Q: The target is a bacterial protein containing a cold-shock domain. Its sequence is: MAGCSPRFSLPLRCLPFETQNLAVSNLRLAAQKGDSPVKTNGTVKWFNDAKGFGFITTEGGEDVFVHFSAIQGNGFRSLSEGAHVQFDVVQGPKGLQAANVTLS

The starting design is a 92-residue minibinder: SRREREKEELFDAMSAILDALEENVGKLKRDLLKAIRRIRKKVKSPLVKRFVRRIEKIVEKEEEKLSEEVAEELEEKLIDEFVRFHMRNFRQ

The two are predicted to dock like this:
Amino acid sequence: MAGCSPRFSLPLRCLPFETQNLAVSNLRLAAQKGDSPVKTNGTVKWFNDAKGFGFITTEGGEDVFVHFSAIQGNGFRSLSEGAHVQFDVVQGPKGLQAANVTLS
Amino acid sequence: SRREREKEELFDAMSAILDALEENVGKLKRDLLKAIRRIRKKVKSPLVKRFVRRIEKIVEKEEEKLSEEVAEELEEKLIDEFVRFHMRNFRQ
């Protein structure tokens, strides 16, 4: 009986968040897990440091919007055009956008 | 490469528009419109001129005084239009 781990040290994603059992019918939109590791590589096409947004071109040739708040780490506000990055592509109501952007 | 130059010009125009908005917070809408029209005159690509004209129309609908709150909401509208325009005209 001790075995349960505890604490949130675990993939609390196992926690009974409603979506996990409901079958795909509810999940195909929600993706609350968001951080399923669909990492994509891309190259910064343009980034405006002063306003904190830009576009990244994926390896498939599509441009994806990125906001500076999606960039992981410190001091990434000055990404250079042409920098190689790795990120998640998520579906927003207005199209694809980048999340969890890291320099690669 | 002509397509790439148009994209570059579009990005430059958007940056200048956002700079103009920030510089004109607290001023009147007409001051911002003057700056944006100057940007449109410098742009060479007809496609980018159309984009800037769309931006002008959005700004023309705003309140006369660009309070900080109005400017923040306007910025979101301008970024949203920019993203849609880019996606519509430069898809693959």
């Amino acid at each position: 009986m001790a075995g349960c781990s505890p604490r949130f040290s675990l993939p609390l994603r196992c926690l009974p968040f409603e979506t996990q059992n409901l079958a795909v019918s509810n999940l195909r939109l929600a993706a609350q897990k968001g951080d399923s590791p669909v990492k994509t590589n891309g190259t910064v096409k343009w980034f405006n440091d002063a306003k904190g947004f830009g576009f990244i071109t994926t390896e498939g040739g599509e441009d994806v919007f990125v906001h500076f708040s999606a960039i992981q780490g410190n001091g990434f506000r000055s990404l250079s055009e042409g920098a190689h990055v790795q990120f998640d592509v998520v579906q927003g109501p207005k199209g694809l956008q980048a999340a969890n952007v890291t320099l690669s | 490469s002509r397509r790439e130059r148009e994209k570059e010009e579009l990005f430059d125009a958007m940056s200048a528009i956002l700079d103009a908005l920030e510089e004109n917070v607290g001023k009147l809408k007409r001051d911002l419109l003057k700056a944006i029209r100057r940007i449109r005159k410098k742009v060479k690509s007809p496609l980018v001129k159309r984009f800037v004209r769309r931006i002008e129309k959005i700004v023309e609908k705003e309140e006369e005084k660009l309070s900080e709150e109005v400017a923040e909401e306007l910025e979101e509208k301008l970024i949203d239009e920019f993203v849609r325009f880019h996606m519509r005209n430069f898809r693959q």

Where does it sit?

A: Its helices 1 and 4 cover the target's exposed strand aromatics, Trp46, Phe53, Phe55 and Phe65, which are bordered by charged residues. All structures and effects here are computed predictions, and real binding may differ.

Q: For the first round, rate Leu18 to Ala with His86 to Tyr in the binder.

A: Harmful, the predictions suggest. Leu18 rests against target Lys51 and Phe53, while His86 touches target Phe55 and hydrogen-bonds to Asp63. The variant has no reliable placement. Alanine may leave a gap, or tyrosine may crowd the site.

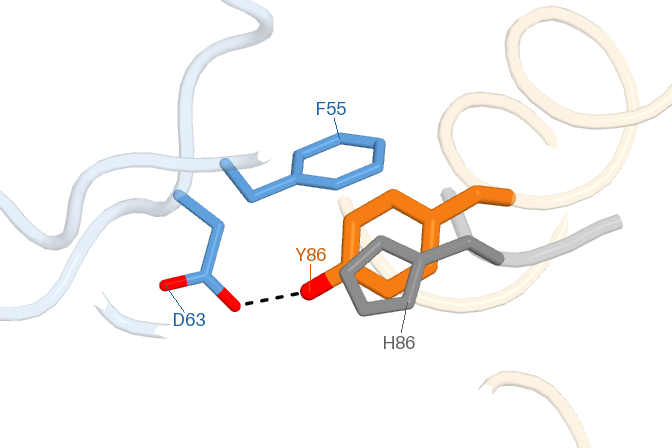
His86 to Tyr near target Phe55 and Asp63, with the old side chain gray, the new orange and target residues blue. Dashes in these pictures mark polar contacts in a single prediction; the text goes by what most predictions agree on, which may be fewer bonds.

Q: What is the net effect of Arg84 to Met?

A: No net effect is predicted. This helix 4 arginine has no lasting target contact. Methionine reaches target Lys94 without apparent benefit, so arginine stays.

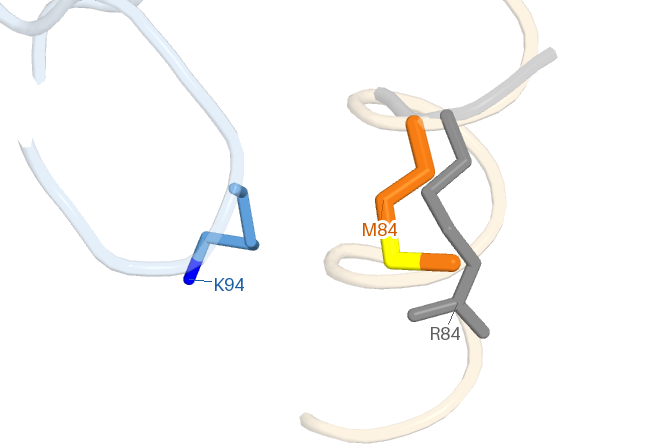
Arg84 to Met beside target Lys94.

Q: Is binding preserved with Glu75 to Gln, Val83 to Lys and Arg84 to Trp?

A: No, predicted binding is reduced, and the placement becomes uncertain. Glu75 only grazes target Lys51, but Val83 sits against target Phe55 and Phe65. Burying a charge there is the likeliest problem, though it isn't isolated.

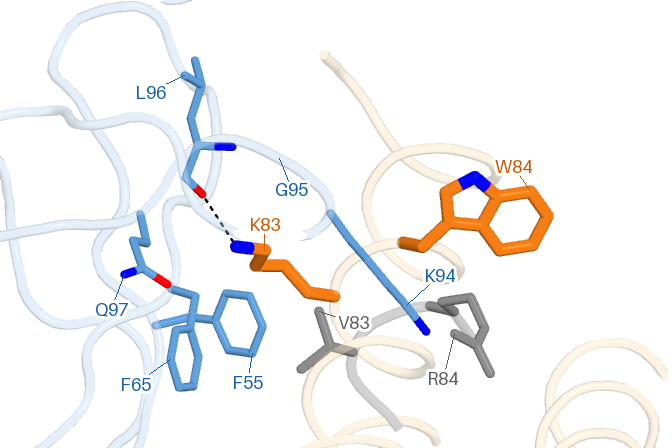
Val83 to Lys and Arg84 to Trp near target Phe55, Phe65 and Lys94.

Q: What would you expect from Phe11 to Glu, Glu22 to Lys and Gln92 to Ile?

A: Weaker predicted binding, with no dependable arrangement. Phe11 covers target Trp46 and Phe55, Glu22 pairs with target Lys51, and Gln92 hardly reaches the target. Both losing the ring and reversing the charge could hurt.

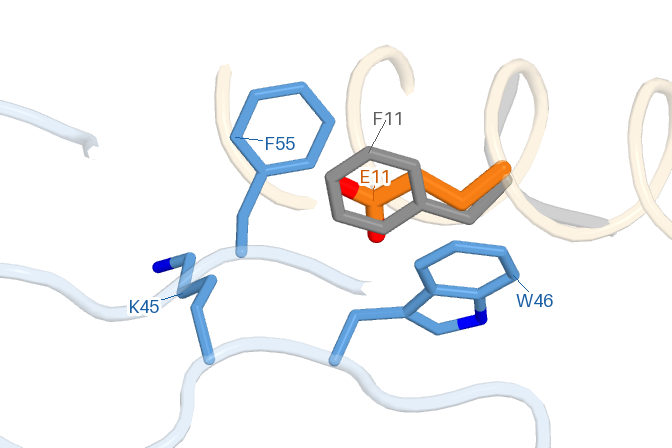
Phe11 to Glu, overlaid on the earlier pose, with target Lys45, Trp46 and Phe55.

Q: Tell me whether Phe11 to Lys, Asp80 to Glu and Val83 to Ile affect binding.

A: They seem to: modelled binding weakens, and the fit is unresolved. Lysine probably replaces Phe11's ring poorly. The longer side chains might also disturb Asp80's salt bridge to target Lys94 or Val83's aromatic contacts.

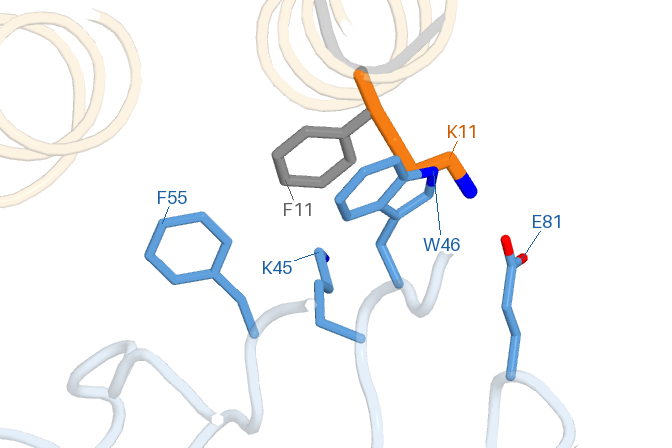
Phe11 to Lys, overlaid on the earlier pose, with target Trp46 and Phe55.

Q: Do Glu8 to Arg and Ser15 to Asn push affinity up or down?

A: Up, by prediction. On helix 1, Asn15 keeps serine's hydrogen bond to target Asn48 and also reaches Trp46. Position 8 has no stable contact either way, although its charge could contribute. Both mutations enter the working design.

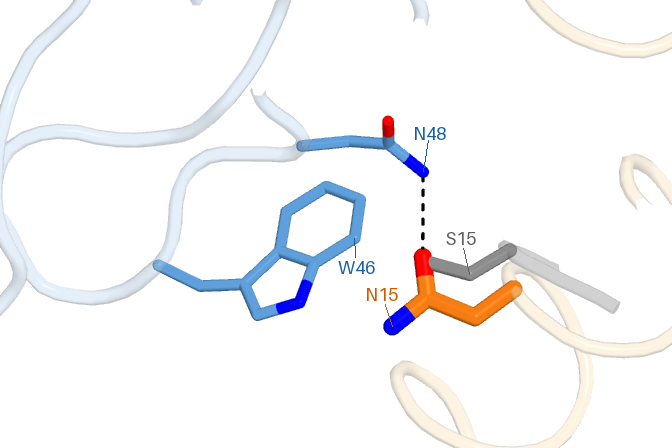
Ser15 to Asn beside target Trp46 and Asn48.

Q: Rate Asn15 to Asp, Val83 to Ala and His86 to Tyr.

A: Very harmful, most likely, as no trustworthy complex is predicted. Aspartate lacks asparagine's hydrogen-bond donor beside target Asn48, alanine offers target Phe55 and Phe65 less surface, and tyrosine may fit poorly near target Asp63. Any could contribute.

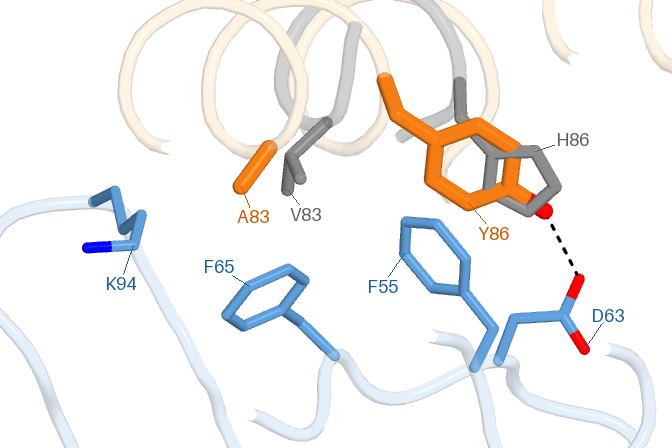
His86 to Tyr and Val83 to Ala near target Phe55, Asp63 and Phe65.

Q: What is the net effect of Glu22 to Asp?

A: A large predicted gain, and it is kept. Both acids form a salt bridge from helix 1 to target Lys51, but the binder shifts. The shorter side chain may allow better seating, though the contact alone doesn't explain the gain.

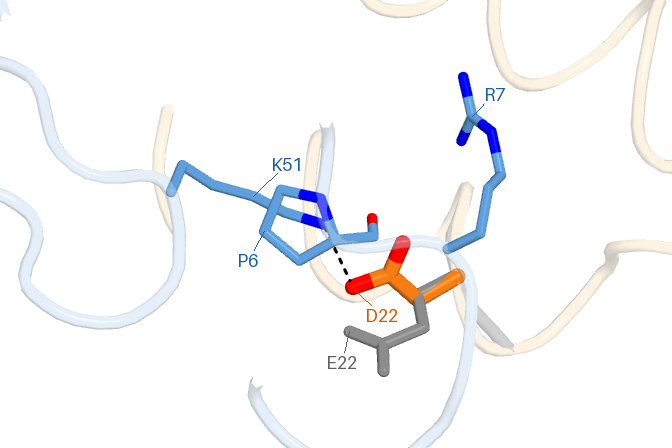
Glu22 to Asp near target Pro6, Arg7 and Lys51, with the old binder overlaid on the new pose.

Q: Is binding preserved with Glu4 to Leu, Phe11 to Tyr and Asn15 to His?

A: No, predicted binding falls sharply. Leu4 loses the salt bridge to target Lys45, and Tyr11 loses contact with target Phe55. His15 still hydrogen-bonds to target Asn48 but leaves Trp46. The binder moves, perhaps because helix 1 is less well anchored.

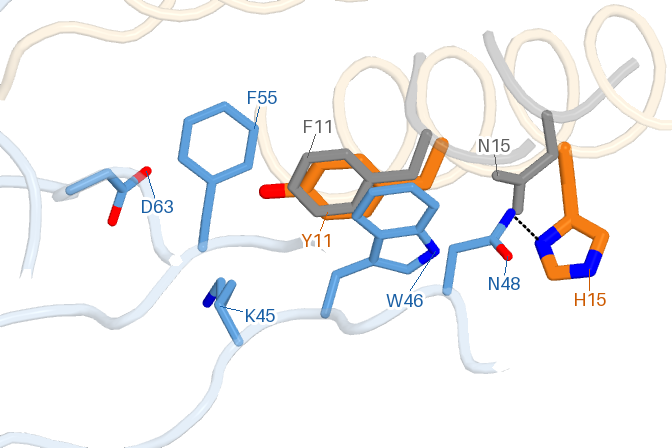
Phe11 to Tyr and Asn15 to His near target Trp46, Asn48 and Phe55.

Q: What should Val83 to Gln and His86 to Arg do to binding?

A: They are expected to weaken it greatly, leaving no clear placement. Both original residues lie on target Phe55, where longer polar or charged replacements plausibly fit badly.

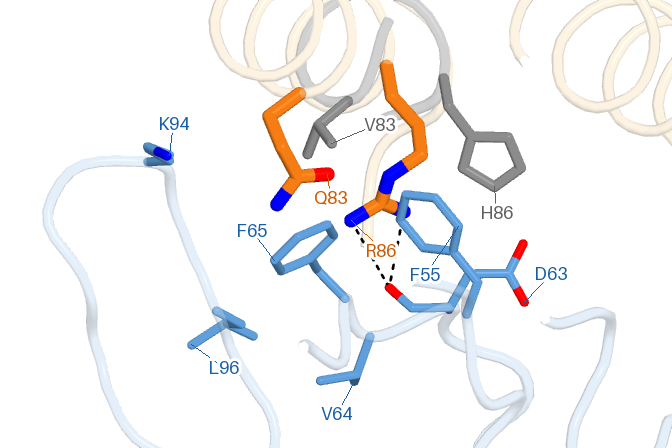
Val83 to Gln and His86 to Arg near target Phe55, Asp63 and Phe65.

Q: Does Arg91 to Lys affect binding?

A: It doesn't appear to in the predictions. Neither side chain engages the target steadily from this loop. Binder Gln92 gains a contact with target Gly61, but the mutation isn't kept.

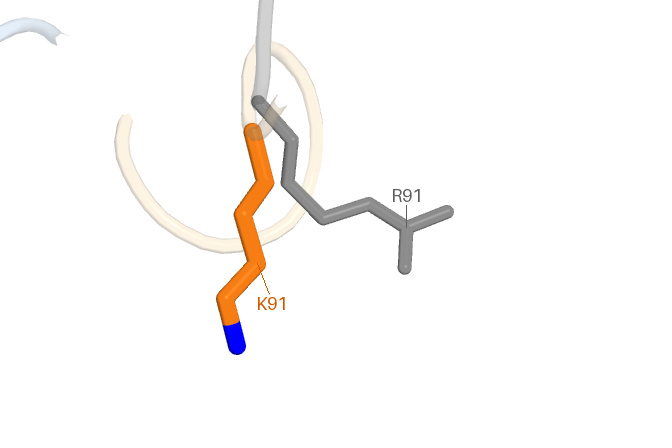
Arg91 to Lys, with no target residue close enough to draw.

Q: Does Asp80 to Leu move affinity up or down?

A: Far down, as modelled. Leucine still touches target Lys94 but cannot form the salt bridge, which suggests that this helix 4 position needs its charge.

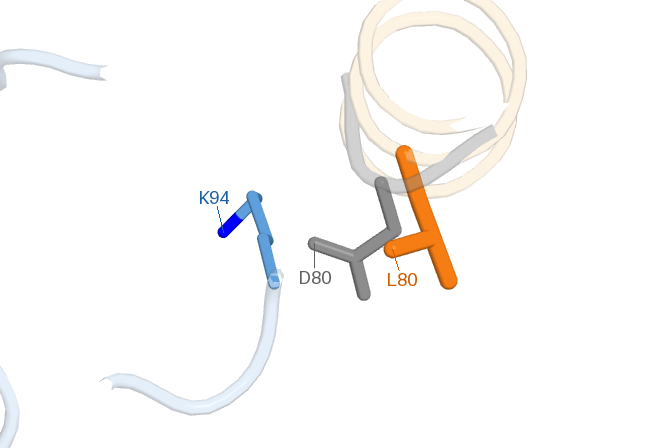
Asp80 to Leu beside target Lys94.

Q: How do you rate Asp22 to Ile?

A: Very harmful, by prediction. Isoleucine cannot pair with the charge of target Lys51, and the binder's position becomes doubtful. That salt bridge seems to be another anchor.

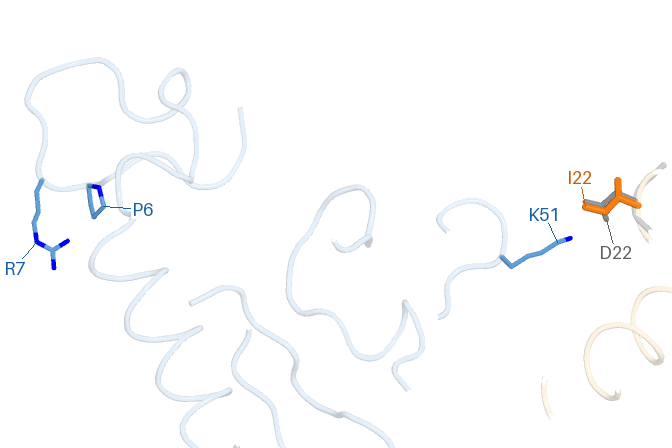
Asp22 to Ile near target Pro6, Arg7 and Lys51.

Q: What is the net result of Glu76 to Gln with Phe90 to Tyr?

A: A loss in computed binding. Position 76 gives up its contact with target Leu22, while position 90 has no steady partner before or after. The binder shifts and its Met87 meets target Phe55, apparently without compensating.

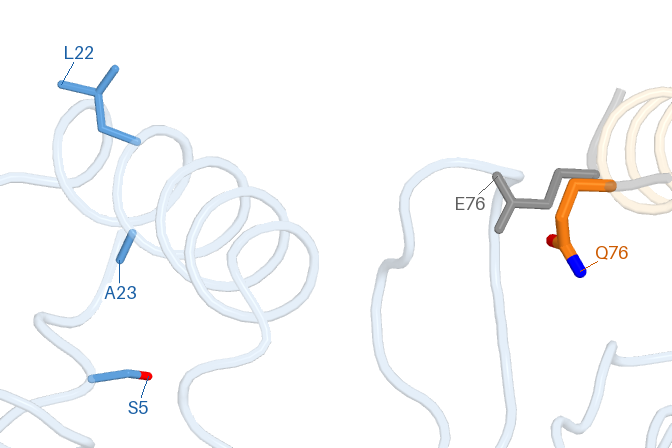
Glu76 to Gln near target Ser5, Leu22 and Ala23.

Q: Does binding hold with Asp22 to Trp, Asp80 to Gln and Phe82 to Tyr?

A: No, it is predicted to drop steeply, with no settled arrangement. The acids facing target Lys51 and Lys94 are both removed, which may be enough. Phe82 nestles among target Trp46, Phe53 and Phe55, where a hydroxyl could add to the cost.

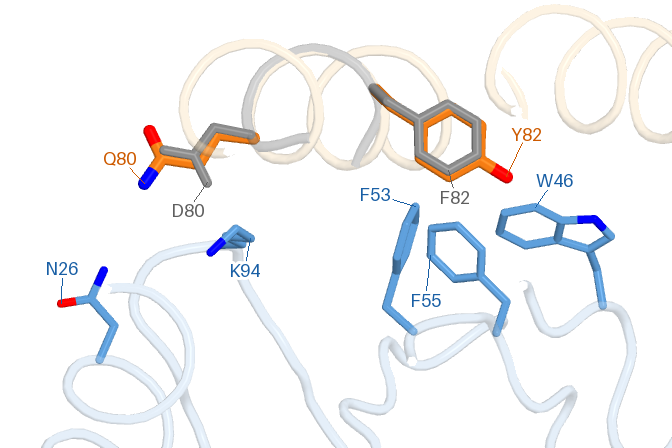
Phe82 to Tyr and Asp80 to Gln, overlaid on the earlier pose, with target Trp46, Phe53, Phe55 and Lys94.

Q: What would you expect Lys7 to Glu to do?

A: Strengthen predicted binding, so it joins the working design. Lys7 pairs with target Asp63, whereas Glu7 pairs with target Lys45, which binder Glu4 releases. Binder Met87 gains contacts with target Phe55, Asp63 and Val64. These seem to outweigh Glu7's like charge near Asp63 and the loss of binder His86's hydrogen bond to it.

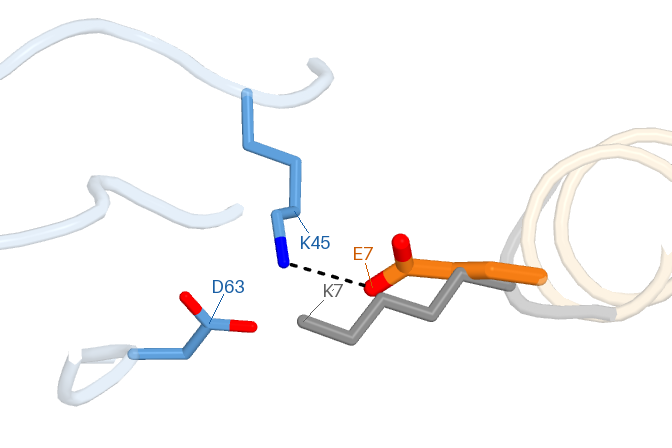
Lys7 to Glu beside target Lys45 and Asp63.

Q: Tell me whether Lys61 to Glu, His86 to Gln and Arg91 to Ser affect binding.

A: They seem to: modelled binding improves. Gln86 stays on target Phe55 and restores the hydrogen bond to Asp63. Arg91 only brushes target Glu62, but the smaller Ser91 hydrogen-bonds to the backbone of target Asp63, and binder Gln92 pairs backbone to backbone with target Gly61. Position 61, on binder helix 3, has no steady contact either way. All three are kept, though this round cannot apportion credit.

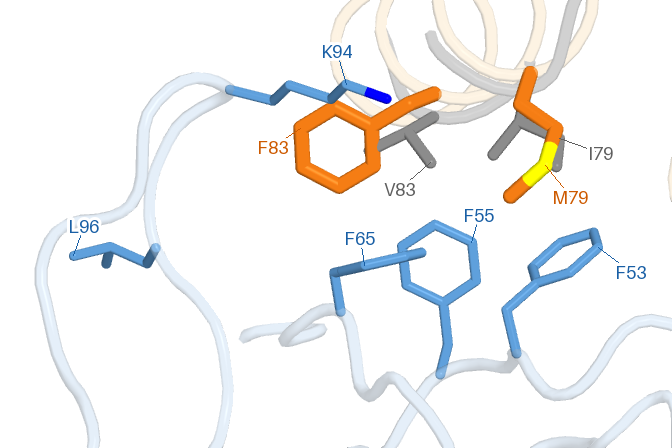
Val83 to Phe and Ile79 to Met near target Phe53, Phe55 and Phe65.

Q: Before those three mutations, a round on the Glu7 working design combines Phe11 to Ile, Ile79 to Met and Val83 to Phe. Does that push affinity up or down?

A: Far down, by prediction, with no credible placement. Phe11 lies on target Trp46 and Phe55, Ile79 on target Phe53, and Val83 on target Phe55 and Phe65. All the replacements are hydrophobic, so shape probably matters too. None is kept, and Glu61, Gln86 and Ser91 are added to the unchanged Glu7 design.

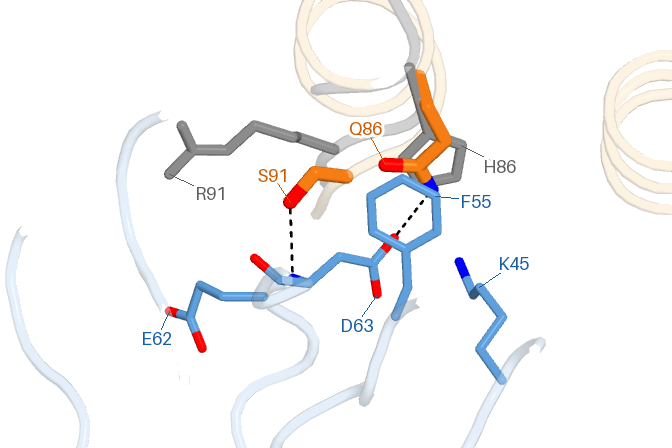
His86 to Gln and Arg91 to Ser near target Phe55, Glu62 and Asp63.

Q: With those three in place, rate Leu28 to Ser.

A: Neutral, the predictions suggest. Neither residue holds a target contact from this loop, so leucine stays.

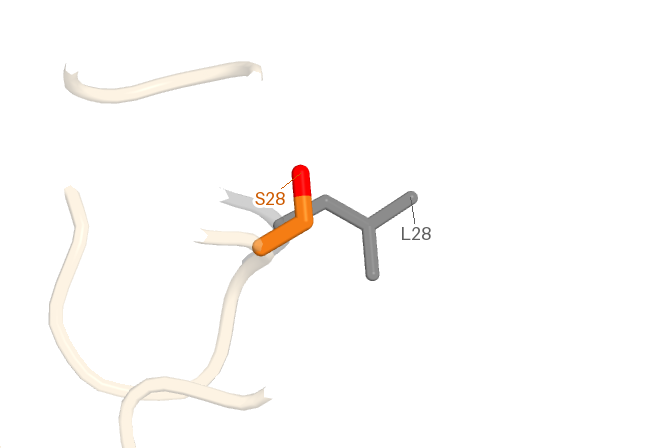
Leu28 to Ser, with no target residue close enough to draw.

Q: Which design ranks highest overall?

A: The one carrying Glu7, Arg8, Asn15, Asp22, Glu61, Gln86 and Ser91, predicted to bind far better than the start: SRREREERELFDAMNAILDALDENVGKLKRDLLKAIRRIRKKVKSPLVKRFVRRIEKIVEEEEEKLSEEVAEELEEKLIDEFVRFQMRNFSQ

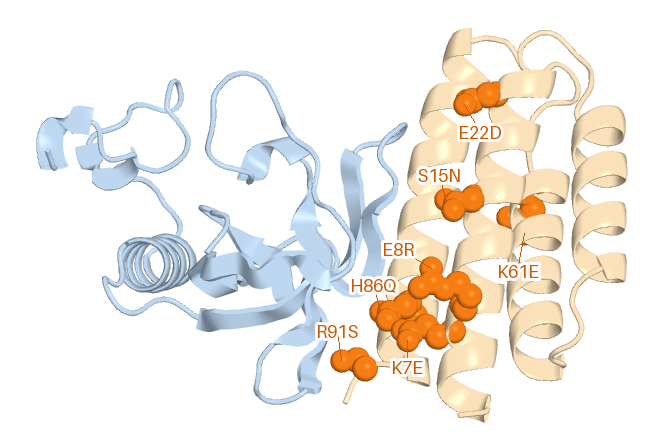
The final complex, with the target pale blue, the binder pale orange and side chains changed from the start as orange spheres.

Q: What does this target want from a binder?

A: The predictions favor a closely fitted hydrophobic center, with binder Phe11, Leu18, Ile79, Phe82, Val83 and Met87 covering the target's aromatics. Around it, they favor acids facing target lysines: Glu7 for Lys45, Asp22 and Glu75 for Lys51, and Glu76 and Asp80 for Lys94. The shorter acid is strongly preferred at position 22. Binder Arg8 pairs with target Glu81, while neutral polar side chains supply hydrogen bonds, Asn15 to target Asn48, and Gln86 and Ser91 to target Asp63.

They disfavor hydrophobic replacements for binder Asp22 or Asp80. Charging or reshaping binder Phe11 and Val83 also looks best avoided, although that evidence comes only from combined mutations.